Designing a nanobody against LSm8

The target is the U6 snRNA-associated Sm-like protein LSm8 from Neocallimastigaceae, and the binder is a 112-residue nanobody. The effects described here are read from the interfaces of computer-predicted structures, with nothing measured.

Target sequence: MANLQDYVDQHISVITNDGRVIIGVLKGYDQATNIILEHSVERIFRPTEGVESSELGLHIIRGDNIAIVGQIDVEEDESIDWSLVQANPILPVNYNLK

Starting nanobody: EVQLVESGGGLVQAGGSLRLSCVASGIDVEDDGLAWYRQPPGNERDWVATIFSELPAYADSVKGRFTVSRDNAKNTLYLQMNSLEPEDTATYYCWDHDSKIWGQGTLVTVSS

This is the structural model for those sequences.
């Protein structure tokens, strides 16, 4: 994981092990990499429709479900009309063929 | 069934202290993320503080004055409010992150 202290009070993107994409303001973290986000939004990618945004507000992500954390360029992110973006959802990180 | 019951609200003078309690049933406070919110009269509900695992987090407006904690044996969440200001007047609600259940609220009035 990146050094989360640098991300405190910044907008971050989190990709979870189950393939969810969650954007929010990092308000806290612990040594197990549990994180608390405020003003969070989940972006749901769909191949034939625009991205659905689901407001989560205050959201807690357990450290064992975090795959990727990255800082968001807020200006660039806000310039994208997500309703026009069509893409496949991310598969779970631990996905296997059963 | 998840239930959250807040208590400890009341009238307090500015500069005073008050401790709120939220007794939980249907969940273990040790396992869940729990939060305090407040709704000032005529306004929307605002986040105040959260605890998950050993991690507290606070809204900027209360940082340094309020402390969130829990007692796992009593299955209870606490909010210690110090240096209260009239702007802290609100109904305070307990909220459970996983179930999304709210308590009924406890009114705190801070007089000048």
């Amino acid at each position: 994981m990146a050094n989360l202290q640098d991300y405190v009070d910044q907008h971050i993107s989190v990709i979870t092990n189950d393939g969810r994409v969650i954007i929010g303001v990092l308000k806290g973290y612990d040594q197990a990499t549990n994180i608390i986000l405020e003003h969070s939004v989940e972006r749901i990618f769909r191949p034939t429709e625009g991205v659905e945004s689901s407001e989560l507000g205050l959201h807690i992500i357990r450290g064992d479900n975090i795959a990727i954390v990255g800082q968001i360029d807020v200006e660039e992110d806000e310039s994208i009309d997500w309703s026009l973006v069509q893409a496949n959802p991310i598969l779970p990180v631990n996905y296997n063929l059963k | 069934e998840v239930q959250l019951v807040e208590s400890g609200g009341g009238l307090v003078q500015a500069g005073g202290s008050l401790r709120l309690s939220c007794v939980a049933s249907g969940i273990d406070v040790e396992d869940d993320g729990l939060a305090w919110y407040r709704q000032p009269p005529g306004n929307e509900r605002d986040w105040v503080a959260t605890i998950f695992s050993e991690l507290p987090a606070y809204a900027d407006s209360v940082k340094g004055r309020f402390t969130v904690s829990r007692d796992n044996a009593k299955n209870t969440l606490y909010l210690q409010m110090n240096s209260l200001e009239p702007e802290d007047t609100a109904t305070y609600y307990c909220w459970d992150h996983d179930s999304k259940i709210w308590g009924q609220g406890t009114l705190v009035t801070v007089s000048s």

The site consists of target strand residues K27 to D30, N34 to I36, E38, H59 and I60, with loop residues L58 and R62. Both chains are numbered sequentially, without an antibody numbering scheme. Each step mutates the working design, the best so far, and is compared with it.

Q: Would you expect L55->Y, in the binder's CDR2, to loosen its hold on the target?

A: Yes, the predicted hold loosens. Leucine rests against target G28, Y29 and I36, whereas tyrosine yields no reliable binding pose. A broad, polar-tipped ring may fit this patch poorly.

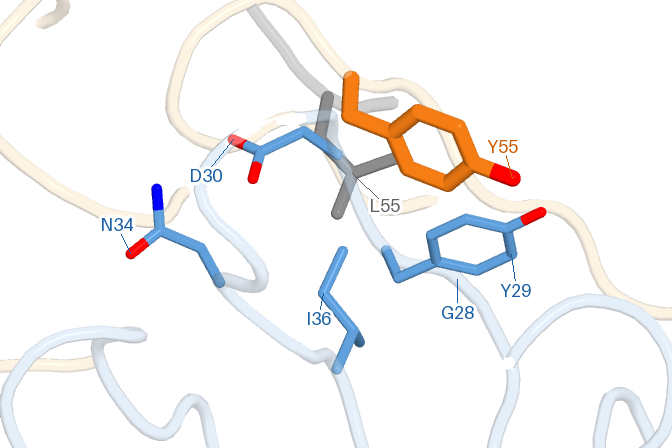
L55->Y near target G28, Y29 and I36, with the old side chain gray, the new one orange and target residues blue. Only one of the repeated predictions is pictured each time, with dashes for its possible hydrogen bonds; only those that persist from model to model count as bonds in the text.

Q: Could you say whether A57->G, also in CDR2, is favourable for binding?

A: No, it is predicted to be unfavourable. Alanine sits against target K27 and I36, but glycine only grazes I36. Binder T50 gains contact with target I60, which apparently cannot make up for the missing methyl group.

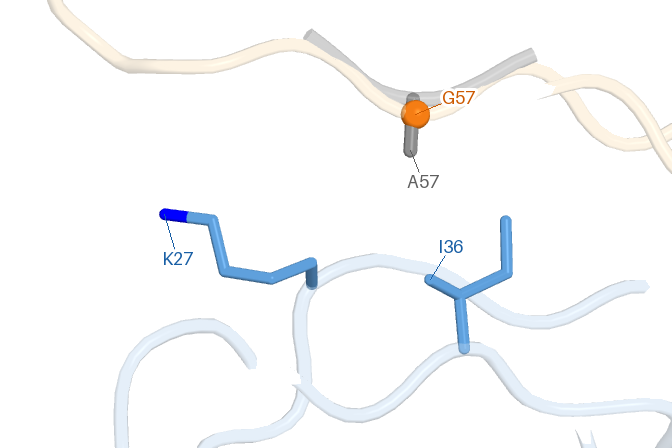
A57->G beside target K27 and I36.

Q: Can you tell whether L55->H compromises binding?

A: Yes, predicted binding is compromised. Leucine's fit against target G28, Y29 and I36 again gives way to an uncertain pose. Even a smaller polar ring seems a poor substitute.

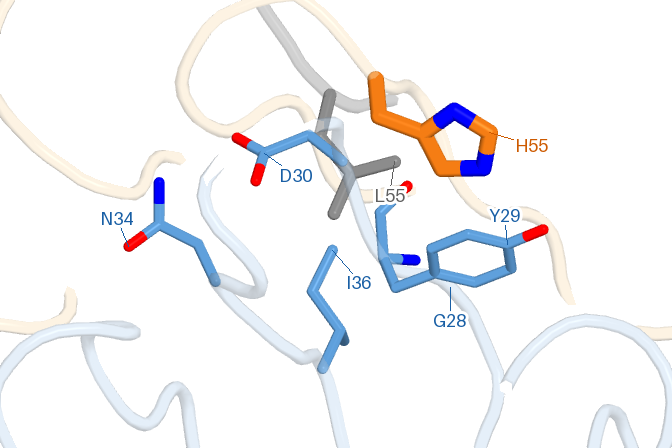
L55->H near target G28, Y29 and I36.

Q: Should S53->T, in CDR2, be avoided?

A: Not necessarily; the prediction is about neutral. Serine brushes target D30 and N34, and threonine forms a hydrogen bond to D30. Such a bond may do little more than replace one to water.

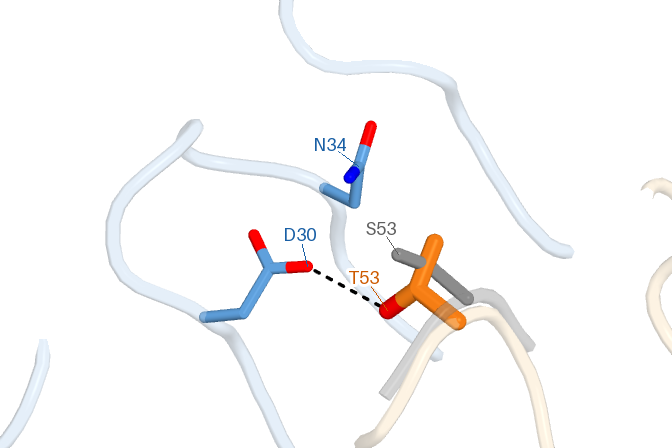
S53->T beside target D30 and N34.

Q: Would you expect L55->R to loosen the hold?

A: Yes, the modelled hold is far looser. No dependable pose emerges, so there are no new contacts to read. A long, charged side chain probably suits the surface of target G28, Y29 and I36 badly.

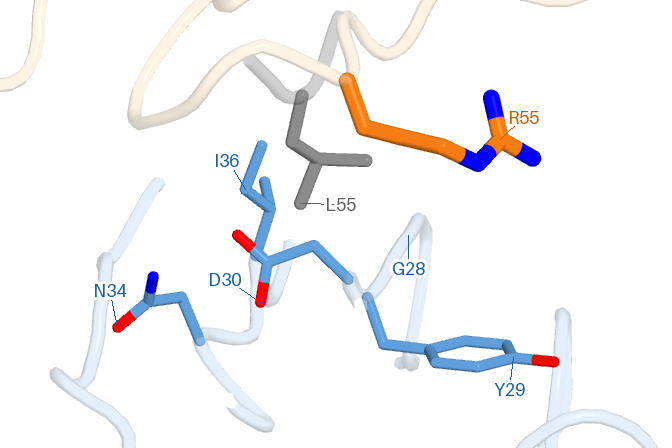
L55->R laid onto the earlier design's pose, near target G28, Y29, D30 and I36.

Q: Is D31->L, in CDR1, a favourable change?

A: It is computed to be neither favourable nor harmful. Both residues make a backbone hydrogen bond to target R62, which may be why the side chain matters little.

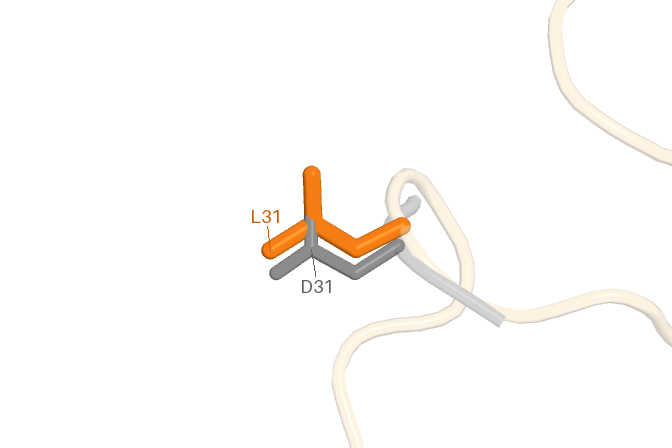
D31->L, with no target residue close enough to be drawn.

Q: Do the CDR2 mutations F52->L and S53->D together compromise binding?

A: Yes, predicted binding suffers. Leucine keeps phenylalanine's contacts with target N34 and I60 but loses R62. The aspartate hydrogen-bonds to N34 and forms a salt bridge with R62, yet sits near the like-charged target D30, and binder D98 loses its own bridge to R62. Repulsion and competition may outweigh the new bonds, though neither mutation is tested alone.

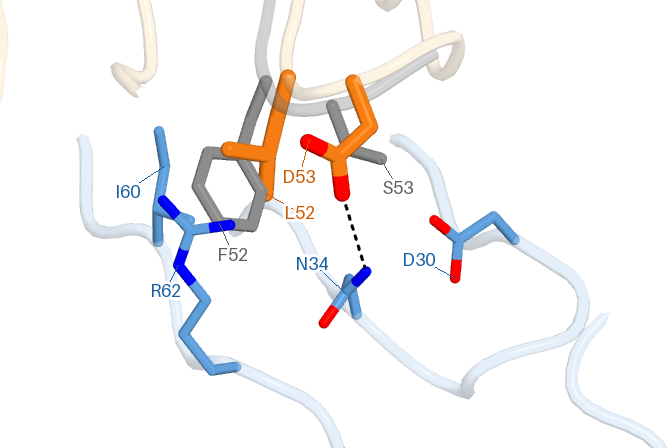
F52->L and S53->D among target D30, N34, I60 and R62.

Q: Should G33->Y in CDR1, together with F52->Y, be avoided?

A: Yes, predicted binding drops sharply. Before, G33 skims target I60 and F52 lies against N34, I60 and R62; afterwards the pose is unreliable. Crowding around I60 is plausible, but either tyrosine could be responsible.

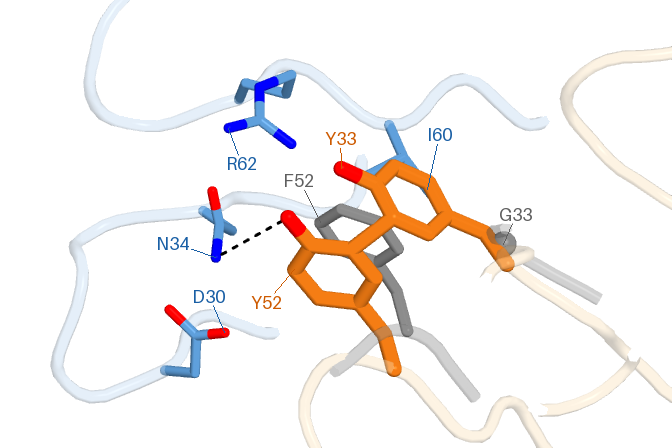
G33->Y and F52->Y near target N34, I60 and R62.

Q: Would you expect S53->Y, with K100->D in CDR3, to loosen the hold?

A: No, the predicted hold tightens, and both mutations enter the working design. Tyrosine trades serine's faint contacts with target D30 and N34 for faint ones with N34 and R62. Binder position 100 has no lasting target contact either way. The contacts do not explain the gain or show which mutation supplies it.

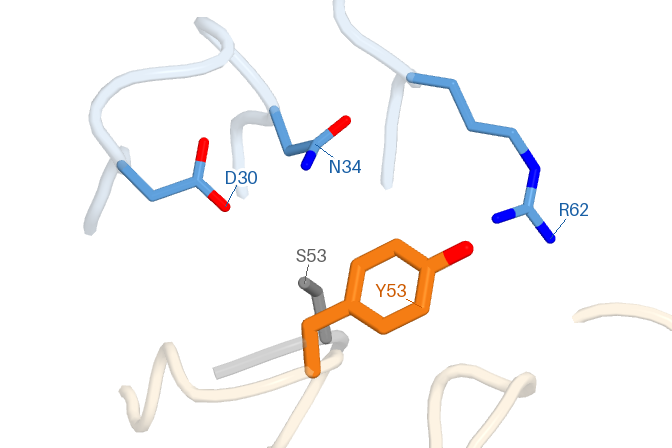
S53->Y beside target D30, N34 and R62.

Q: Could you say whether Y58->F, in CDR2, is favourable?

A: It is neutral in the prediction. Both rings only graze target K27, so the hydroxyl appears dispensable.

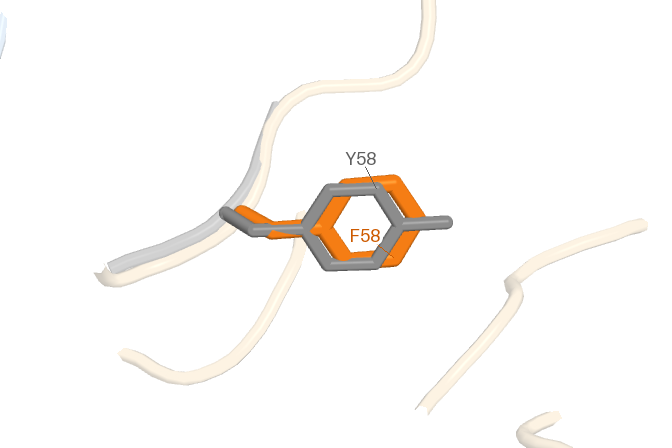
Y58->F, with no target residue close enough to be drawn.

Q: Does F52->V compromise binding?

A: It doesn't; it strengthens predicted binding, and valine joins the working design. Phenylalanine contacts target N34, I60 and R62, while valine nestles against I36 and I60. Binder T50 now reaches I60, and binder Y53 and L55 settle against N34. The compact, branched side chain seems to match the isoleucines while letting its neighbours close in.

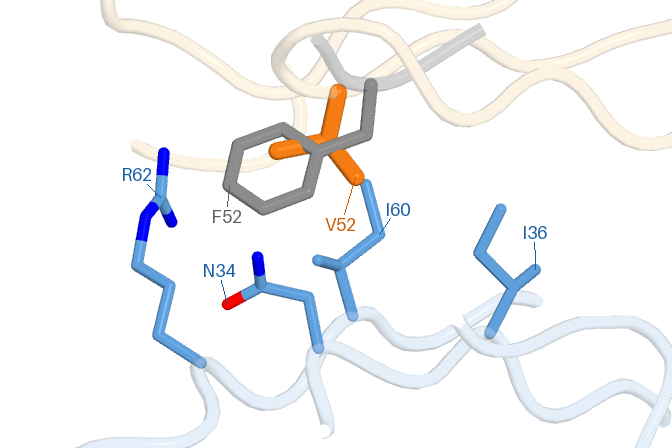
F52->V among target N34, I36, I60 and R62.

Q: Should Y58->Q be avoided?

A: Yes, computed binding falls steeply, and no trustworthy pose remains. Tyrosine's slight contact with target K27 does not explain this. Since phenylalanine is tolerated, the ring may support the nanobody's own structure.

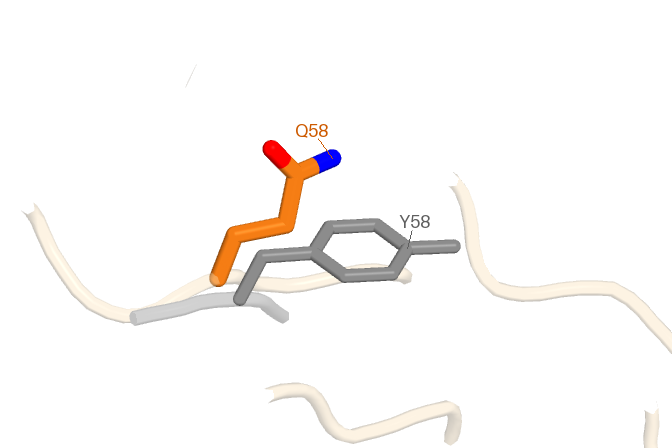
Y58->Q, with no target residue close enough to be drawn.

Q: Would you expect P56->T, in CDR2, to loosen the hold?

A: No, the modelled hold tightens, and the working design keeps the threonine. Like proline, it hardly touches target I36, but neighbouring binder L55 gains contact with target I35 and gives up one with D30. Releasing proline's backbone constraint may let the leucine seat better.

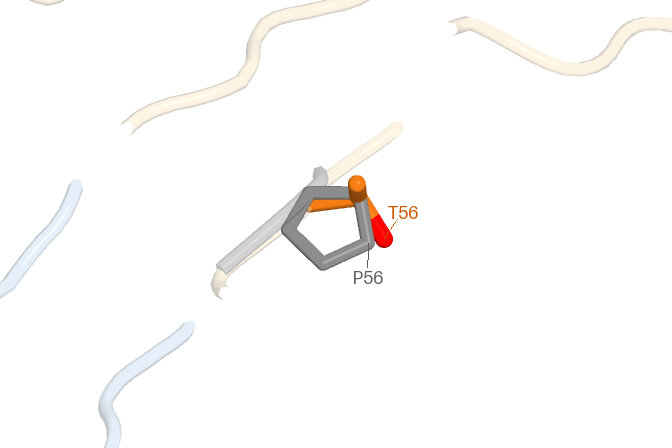
P56->T, with no target residue close enough to be drawn.

Q: Is D28->N in CDR1, with S99->N in CDR3, favourable?

A: The pair is predicted neither to help nor to harm. Neither binder position keeps in contact with the target, before or after.

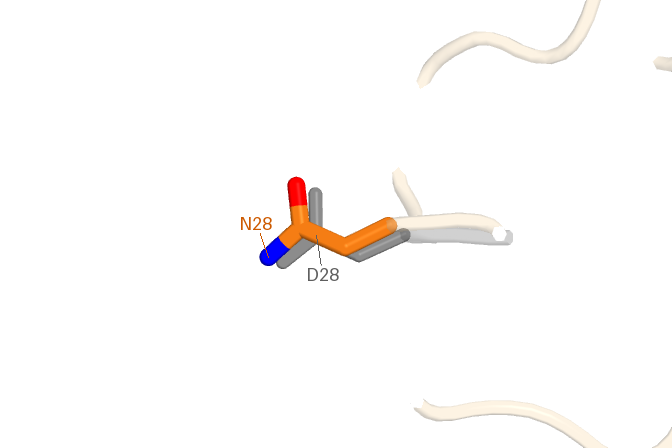
D28->N, with no target residue close enough to be drawn.

Q: Can you tell whether L55->M, with D98->G in CDR3, compromises binding?

A: Yes, predicted binding is badly compromised. Methionine retains target Y29, N34 and I36 and picks up D30, but loses G28 and I35. Glycine removes the salt bridge to target R62. Binder D31's hydrogen bond to R62 and T50's contact with I60 vanish too. With losses at both ends of the site, neither mutation can be singled out.

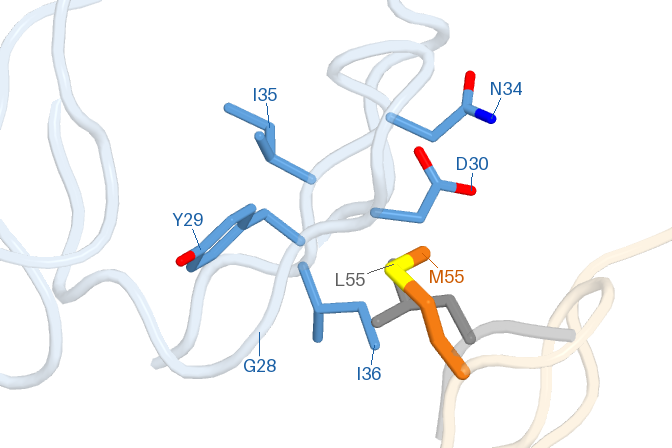
L55->M near target G28, Y29, D30, N34, I35 and I36.

Q: Should E54->A in CDR2, with S99->N, be avoided?

A: Not necessarily; computed binding stays about level. Old and new residues alike lack a persistent target contact, which probably leaves these positions free to vary.

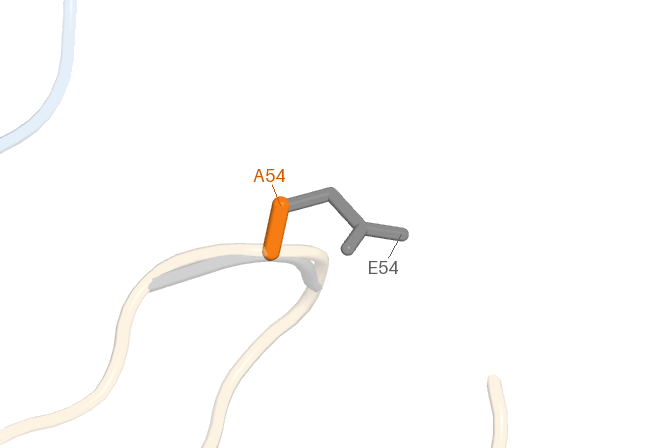
E54->A, with no target residue close enough to be drawn.

Q: Would you expect D32->N in CDR1, with Y53->D, to loosen the hold?

A: Yes, the predicted hold loosens. Binder position 32 just brushes target R62 either way. Y53 by now lies against target N34 and hydrogen-bonds to R62; aspartate bonds to N34, loses R62 and again approaches the negative D30, which binder L55 now contacts. Position 53 is the likelier cause, although it is not isolated.

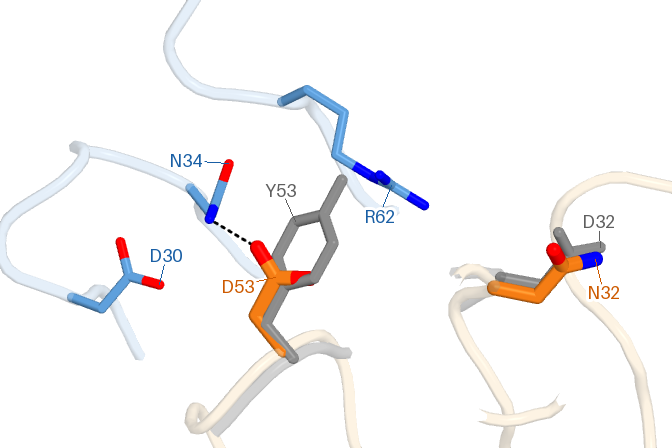
D32->N and Y53->D near target D30, N34 and R62.

Q: Could you say whether Y53->Q with D98->W is favourable?

A: No, it is strongly unfavourable in the prediction. Glutamine hydrogen-bonds to target N34 but drops tyrosine's bond to R62. Tryptophan leans on I60 and R62 in place of the salt bridge. Binder W47 also loses target K27, and binder L55 loses I35. The added nonpolar contact apparently cannot replace two polar links to R62.

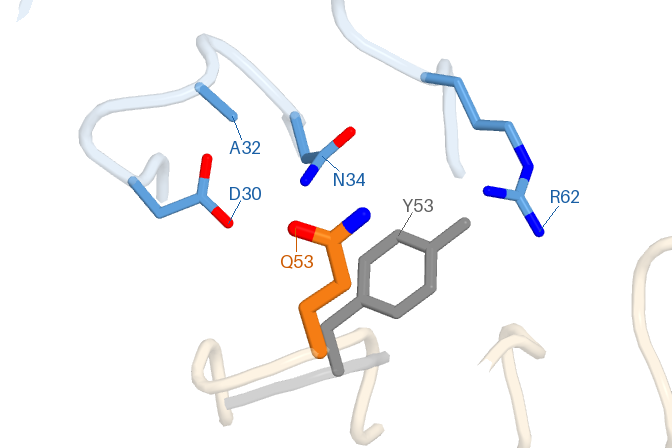
Y53->Q near target D30, N34 and R62.

Q: Does A57->D, with H97->E in CDR3, compromise binding?

A: Yes, predicted binding is severely compromised, with no convincing pose. Alanine's place is against target K27 and I36. Histidine lies on target H59 and I60, hydrogen-bonding to H59 and to the backbone of I60. Both mutations put negative charge beside an isoleucine, and either might be costly.

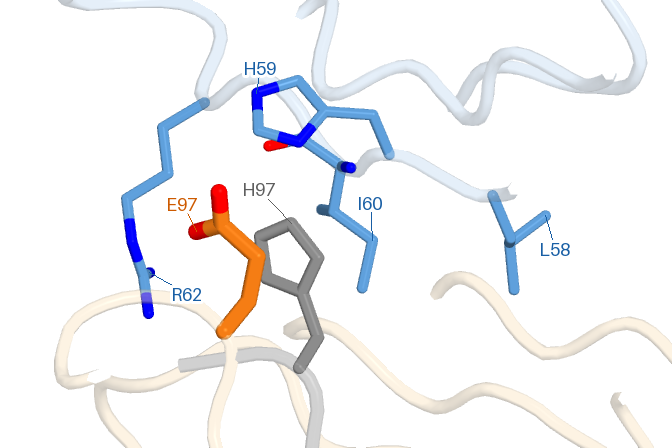
H97->E near target L58, H59, I60 and R62.

The best design overall is the working design reached with P56->T, carrying F52->V, S53->Y, P56->T and K100->D. Its modelled interface is confident, and its predicted binding is far better than that of the starting nanobody.

Final nanobody: EVQLVESGGGLVQAGGSLRLSCVASGIDVEDDGLAWYRQPPGNERDWVATIVYELTAYADSVKGRFTVSRDNAKNTLYLQMNSLEPEDTATYYCWDHDSDIWGQGTLVTVSS

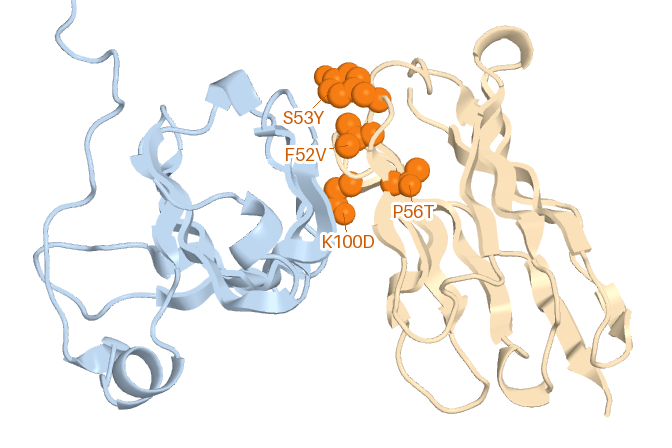
The final complex, with the target pale blue, the binder pale orange and side chains that differ from the start as orange spheres.

For this target, the predictions favour compact nonpolar side chains over its strands: binder V52 on target I60, A57 on K27 and I36, and L55 across G28, Y29 and N34 to I36. They prefer threonine to proline at binder position 56 and an aromatic ring at 58, though neither touches the target much. Binder W47 covers target K27, E38 and L58, and T50 meets I36, L58 and I60. These two are never varied, nor is binder D60, which forms a salt bridge with K27 while the like-charged binder K63 sits nearby.

The predictions also favour keeping polar partners for target R62, namely binder Y53, D98 and the backbone at 31, along with binder H97 against target H59 and I60. The evidence for Y53, H97 and D98 comes only from paired mutations.

They argue against polar rings or arginine at binder position 55, glycine at 57 and glutamine at 58. More tentatively, they discourage added bulk at 33 and 52, acids at 53, 57 and 97, and losing the acid at 98.